# Reading a Nanobody Interface on NAD(+) Diphosphatase, One Variant at a Time

Target, NAD(+) diphosphatase from Corynebacterium argentoratense (possibly one domain of it): MDADPQETYPRIDPAIIVAVRNKDTLLMARNAQRPGFFSLIAGYVSVEETIEDTVARELMEETGLRCHNVQYWGSQPWRNNTLMLGFFADSDGVVVGEPDGELEEIRWMTRHDIEALGKEQLPNPASIARRMINEWIHDQPRRP

Starting nanobody: EVQLVESGGGLVQAGGSLRLSCVASGITNSLESMAWYRQPPGNERDWVATILIGGTYYADSVKGRFTVSRDNAKNTLYLQMNSLEPEDTATYYCWDEYDNIWGQGTLVTVSS

Both chains are numbered sequentially from their first residue, so the nanobody positions do not follow a standard antibody scheme. Every structure and every binding outcome here is a computer prediction; nothing was measured in the laboratory.

The site on the target combines several surfaces. A strand runs through Q76, P77, W78 and R79 and ends beside N80. One loop offers R34, P35 and F37, another runs from P123 to S127, and a helix contributes K119 and E120. The surface therefore mixes exposed aromatic rings, positive charge and polar asparagines.

In the starting model, the binder's CDR1 reaches R79 through the backbone of E32, while S33 rests on W78. In CDR2, T50 hydrogen-bonds to N124, L52 and I53 cover W78, and Y57 sits on A126. In CDR3, E97 grips N124, Y98 lies against R79, and N100 meets P35 and F37. Framework residue D46 forms a salt bridge with K119.

Each variant below is compared with the baseline, the best-predicted design so far. A variant becomes the new baseline only if it is predicted to bind better. Try to guess each answer before reading on.

## I53->F + E97->D

How would I53->F + E97->D change the binder's engagement with the target? The pair is predicted to weaken it, so the starting design remains the baseline. I53, in CDR2, touches W78 and R79, and F53 keeps both. E97, in CDR3, packs against P123 and hydrogen-bonds to N124 through both that residue's side chain and its backbone. D97 keeps only the side-chain bond and some packing on N124. The modelled pose also shifts, costing N100 its contacts with P35 and F37. Aspartate's shorter side chain may reach N124 less fully, but the two substitutions were not separated.

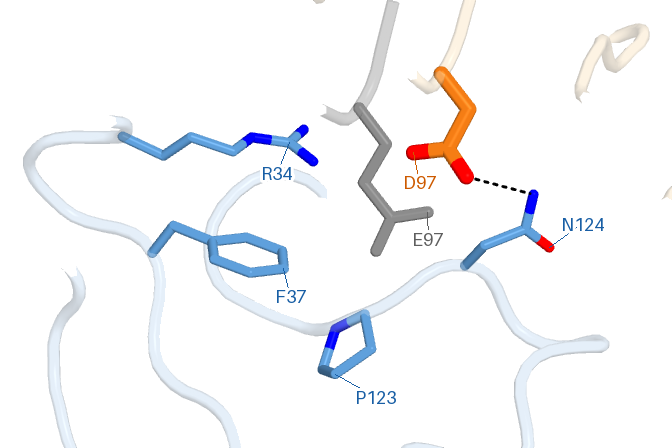
Close-up of I53->F + E97->D at position 97, with the old side chain gray, the new one orange, and the target's R34, F37, P123 and N124 blue. The close-ups each come from a single predicted structure, whose polar contacts are dashed; the description keeps to bonds found in a majority of the models.

## L52->I + Y57->H

Might the L52->I + Y57->H variant be expected to bind the target more poorly? Yes, poorer binding is predicted, and the baseline stays. Both residues belong to CDR2. L52 packs on W78, whereas I52 packs on Q76 instead. Y57 lies on A126, and H57 still does. The visible change is the lost contact with the W78 ring, which may explain the result, although a contribution from histidine cannot be excluded.

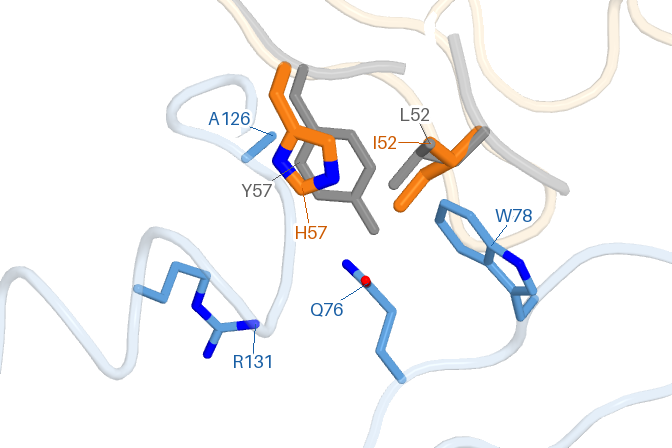
Close-up of L52->I + Y57->H with the target's Q76, W78, A126 and R131.

## Y98->R

Would the Y98->R variant hurt the binder's grip on the target? Yes, the prediction is much weaker binding, and the baseline is kept. Y98, in CDR3, packs its ring against the target's R79. With arginine there, the modelling gives no trustworthy placement, so the new contacts cannot be read. A likely reason is charge: the substitution sets a positive side chain in a neighborhood that already holds R79 and R34.

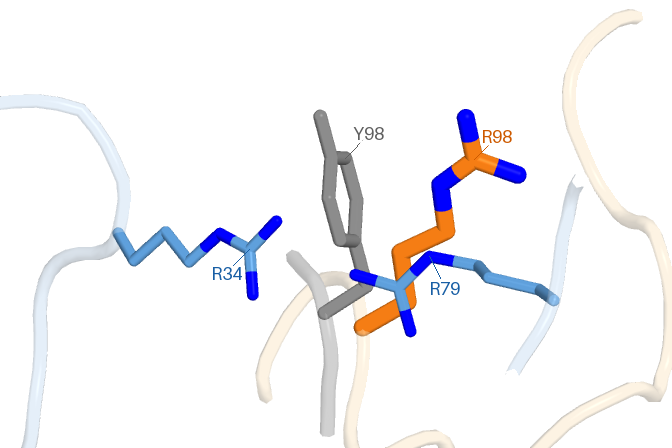
Close-up of Y98->R with the target's R34 and R79.

## E97->Y

How would E97->Y change the binder's engagement with the target? It is predicted to weaken engagement severely, and the baseline does not move. E97 is the CDR3 residue that packs on P123 and hydrogen-bonds to N124. No reliable pose emerges for Y97, so its contacts remain unknown. Tyrosine is bulkier and lacks glutamate's negative charge, so it probably cannot stand in for those polar contacts.

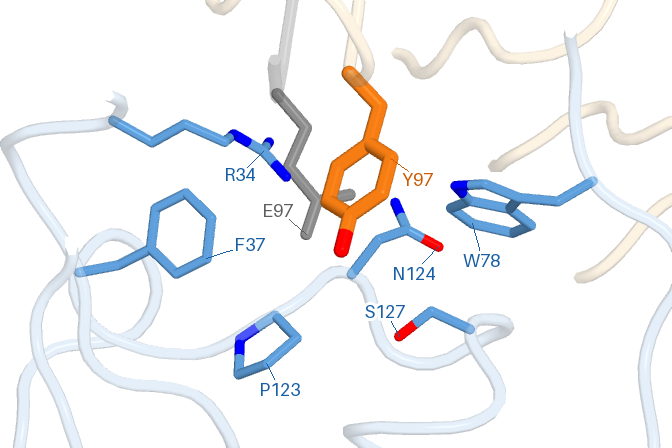
Close-up of E97->Y with the target's R34, F37, W78, P123, N124 and S127.

## M34->V + L52->G

Might the M34->V + L52->G variant be expected to bind the target more poorly? Yes, the model expects poorer binding, and the baseline stays in place. M34, in CDR1, has no steady contact with the target, and neither does V34. L52 packs on W78, but G52 touches nothing consistently. T50 also loses its packing on N124. Small gains appear elsewhere: I27 reaches R79, D46 packs on K119, and W95 meets F37. They evidently do not compensate. Losing the leucine side chain over W78 is the plausible cause, though the two substitutions came together.

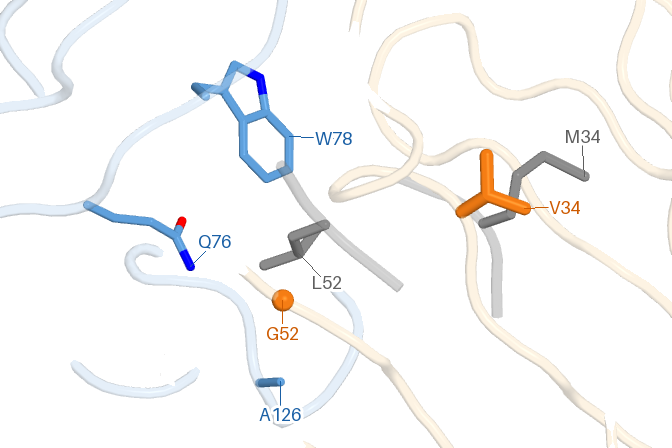
Close-up of M34->V + L52->G with the target's Q76, W78 and A126.

## T50->R

Would the T50->R variant hurt the binder's grip on the target? Yes, by a wide margin in the prediction, so the baseline is unchanged. T50, in CDR2, is a small polar residue that hydrogen-bonds to N124 and packs on both N124 and A126. The model cannot place the arginine variant with confidence. Arginine is much longer and carries a charge, so it may not fit where threonine sits snugly.

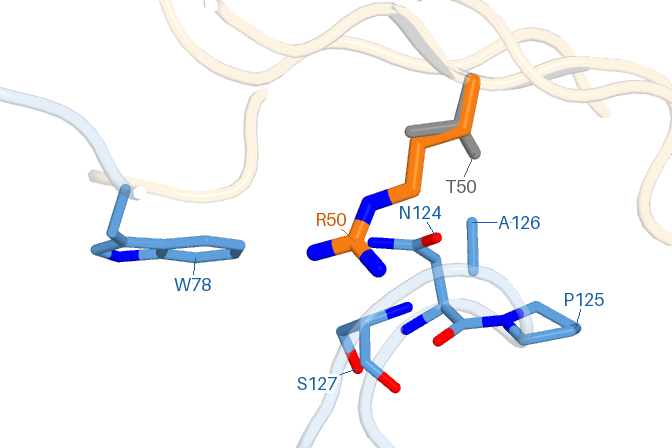
Close-up of T50->R, laid onto the earlier design's pose, with the target's W78, N124, P125, A126 and S127.

## E32->D

How would E32->D change the binder's engagement with the target? It is predicted to strengthen engagement, and this variant becomes the new baseline. At this CDR1 position, the binder's backbone hydrogen-bonds to R79 before and after the substitution, and D32 also packs on R79. Changes spread into CDR3: D99 forms a salt bridge with R79, Y98 adds packing on W78, and W95 moves from N124 to F37. The shorter acid may suit the space beside R79 better while keeping the negative charge.

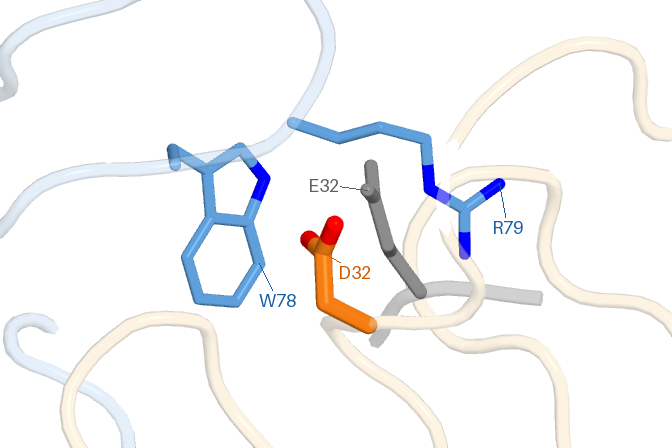
Close-up of E32->D with the target's W78 and R79.

## Y98->R on the D32 baseline

Might the Y98->R variant be expected to bind the target more poorly now? Yes, far poorer binding is predicted again, and the D32 design remains the baseline. Here Y98 packs on W78 and R79, hydrogen-bonds to N80, and bonds to R34 through its backbone. R98 keeps only packing on R79, where two positive charges now sit close together. D32 loses its contacts with R79, and N29 loses its bond to N80. S33 gains a bond to R79 and W95 packs on N124, without rescuing the prediction. Charge repulsion fits this result and the earlier one.

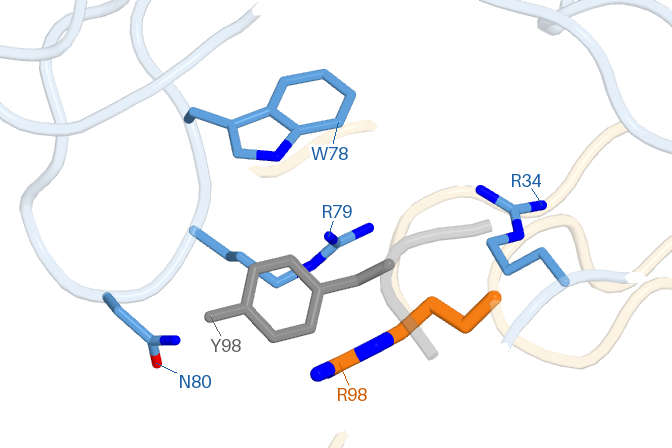
Close-up of Y98->R with the target's R34, W78, R79 and N80.

## Y57->D

Would the Y57->D variant hurt the binder's grip on the target? Yes, it is predicted to weaken binding, and the baseline holds. Y57, at the edge of CDR2, packs on A126, and D57 still touches it. Around N124 the contacts reshuffle: Y37 and W95 gain packing while E97 loses it. Aspartate is smaller and charged, so it probably covers the nonpolar A126 less well than the tyrosine ring.

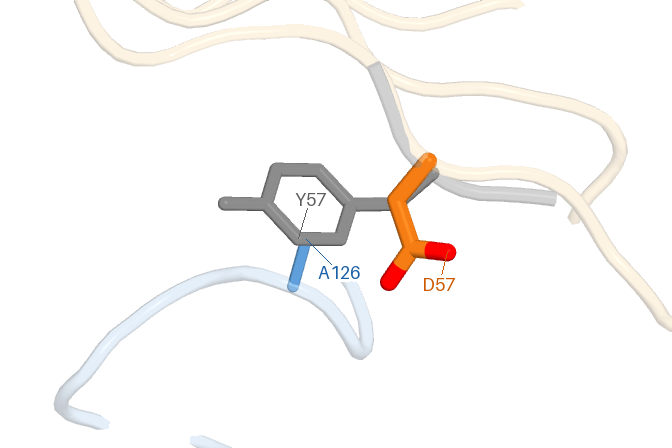
Close-up of Y57->D with the target's A126.

## Y98->F

How would Y98->F change the binder's engagement with the target? It leaves predicted engagement about the same, so the baseline is not replaced. F98 keeps the packing on W78 and R79 but loses the hydrogen bond to N80 and the backbone bond to R34. This suggests that the aromatic ring matters more here than the tyrosine hydroxyl.

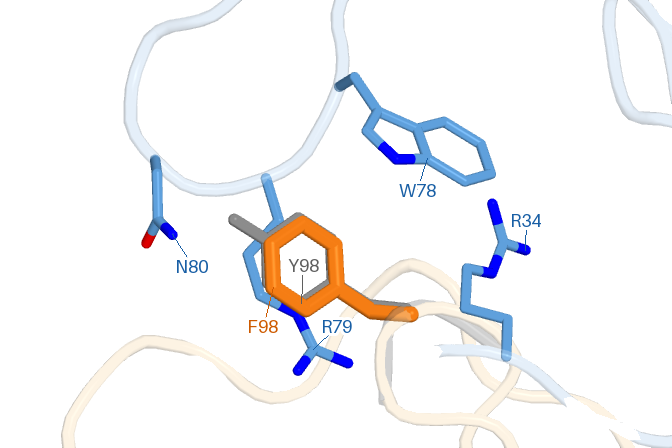
Close-up of Y98->F with the target's R34, W78, R79 and N80.

## N29->Q

Might the N29->Q variant be expected to bind the target more poorly? No; predicted binding is similar, and the baseline stays. N29, in CDR1, hydrogen-bonds to N80, while Q29 makes only marginal contact with it. That bond therefore seems to contribute little to the predicted binding.

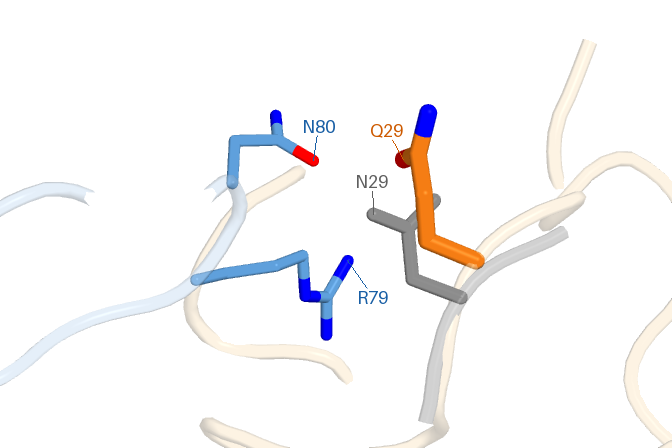
Close-up of N29->Q with the target's R79 and N80.

## N100->Y

Would the N100->Y variant hurt the binder's grip on the target? No, the prediction is that it would improve it, and Y100 joins D32 in the new baseline. N100, in CDR3, hydrogen-bonds to the backbone of P35 and packs on F37. Y100 gives up that bond, keeps F37 and adds packing on R34. A large aromatic side chain probably offers this loop more surface than a small polar one.

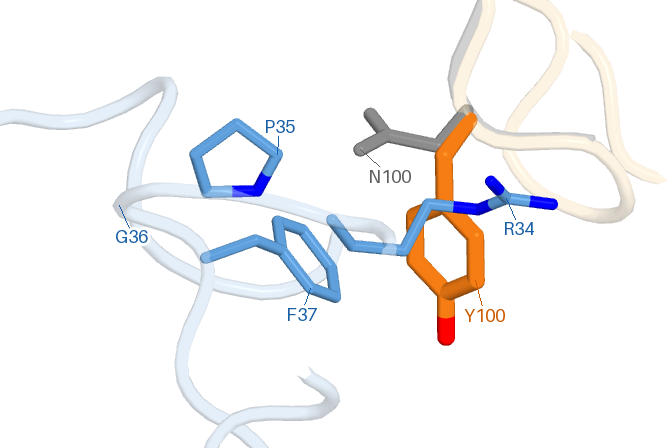
Close-up of N100->Y with the target's R34, P35, G36 and F37.

## N29->D

How would N29->D change the binder's engagement with the target? Predicted engagement is essentially unchanged, and the baseline remains. N29 again starts with its hydrogen bond to N80, and D29 packs on R79 instead. Swapping one modest contact for another may explain the even result, which agrees with the glutamine variant: this position tolerates change.

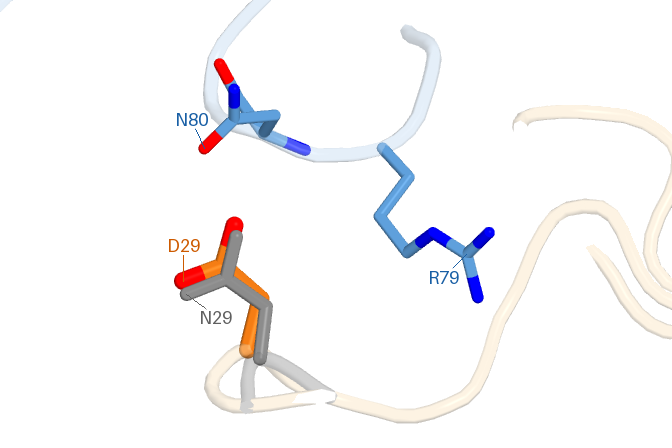
Close-up of N29->D with the target's R79 and N80.

## I53->P + Y100->F

Might the I53->P + Y100->F variant be expected to bind the target more poorly? No; it is predicted to bind better, and both substitutions enter the baseline. In CDR2, P53 packs on P77 and W78 just as I53 does. In CDR3, F100 keeps R34 and F37 and adds P35, while E97 gains a backbone hydrogen bond to R34. The added contacts lie on the CDR3 side, which may favor phenylalanine's less polar ring. Still, proline could contribute in ways the contacts do not show, and no variant separates the two.

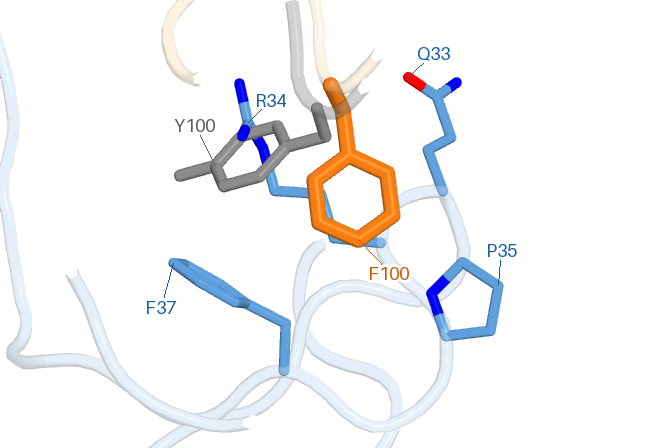
Close-up of I53->P + Y100->F at position 100, with the target's Q33, R34, P35 and F37.

## D99->W

Would the D99->W variant hurt the binder's grip on the target? Yes, weaker binding is predicted, and the baseline is retained. D99, in CDR3, forms a salt bridge with R79, whereas W99 scarcely meets that residue. D32 also loses packing on R79, E97 on N124 and Y98 on W78, against one new backbone bond from S33 to R79. Removing the negative charge opposite R79 is the simplest explanation.

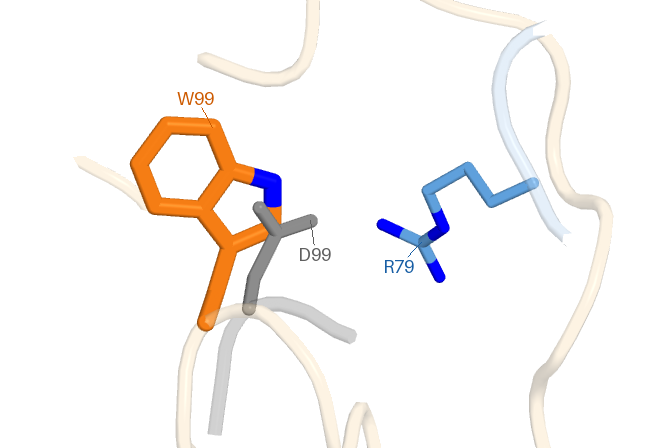
Close-up of D99->W with the target's R79.

## The design that remains

The best-predicted design carries E32->D, I53->P and N100->F, the last reached by way of tyrosine. Its binding is predicted to be far better than the starting design's, and its modelled interface is confident. Whether it binds in reality is unknown.

Final nanobody: EVQLVESGGGLVQAGGSLRLSCVASGITNSLDSMAWYRQPPGNERDWVATILPGGTYYADSVKGRFTVSRDNAKNTLYLQMNSLEPEDTATYYCWDEYDFIWGQGTLVTVSS

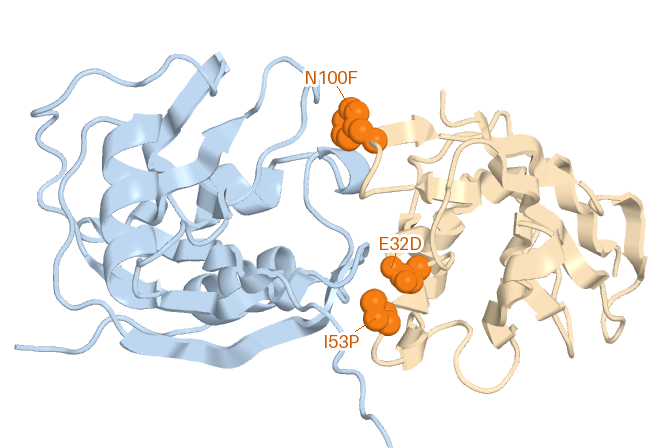
The whole final complex, with the target pale blue, the binder pale orange, and the side chains that differ from the start shown as orange spheres.

## What this target wants from a binder

Around the target's R79, the predictions favor negative charge. In the final model D32, D96 and D99 all form salt bridges with it. Aspartate outperforms glutamate at position 32, and replacing D99 with tryptophan is costly. Position 98 wants an aromatic ring, with tyrosine and phenylalanine about equal; arginine there is strongly disfavored in both tests.

Against R34, P35 and F37, position 100 favors a large aromatic side chain over asparagine. Phenylalanine may improve on tyrosine, but it was tested only alongside I53->P. The same doubt applies to proline at 53.

Near N124, the predictions favor keeping E97 for its polar contacts and T50 for its small, polar fit. Tyrosine at 97 and arginine at 50 are both heavily penalized. Aspartate at 97 also did poorly, though only in company with I53->F.

Over W78 and A126, leucine at 52 and tyrosine at 57 look worth keeping. The evidence for L52 comes only from paired substitutions, while Y57->D was tested alone. Position 29 is forgiving, and so a reasonable place to make changes needed for other reasons.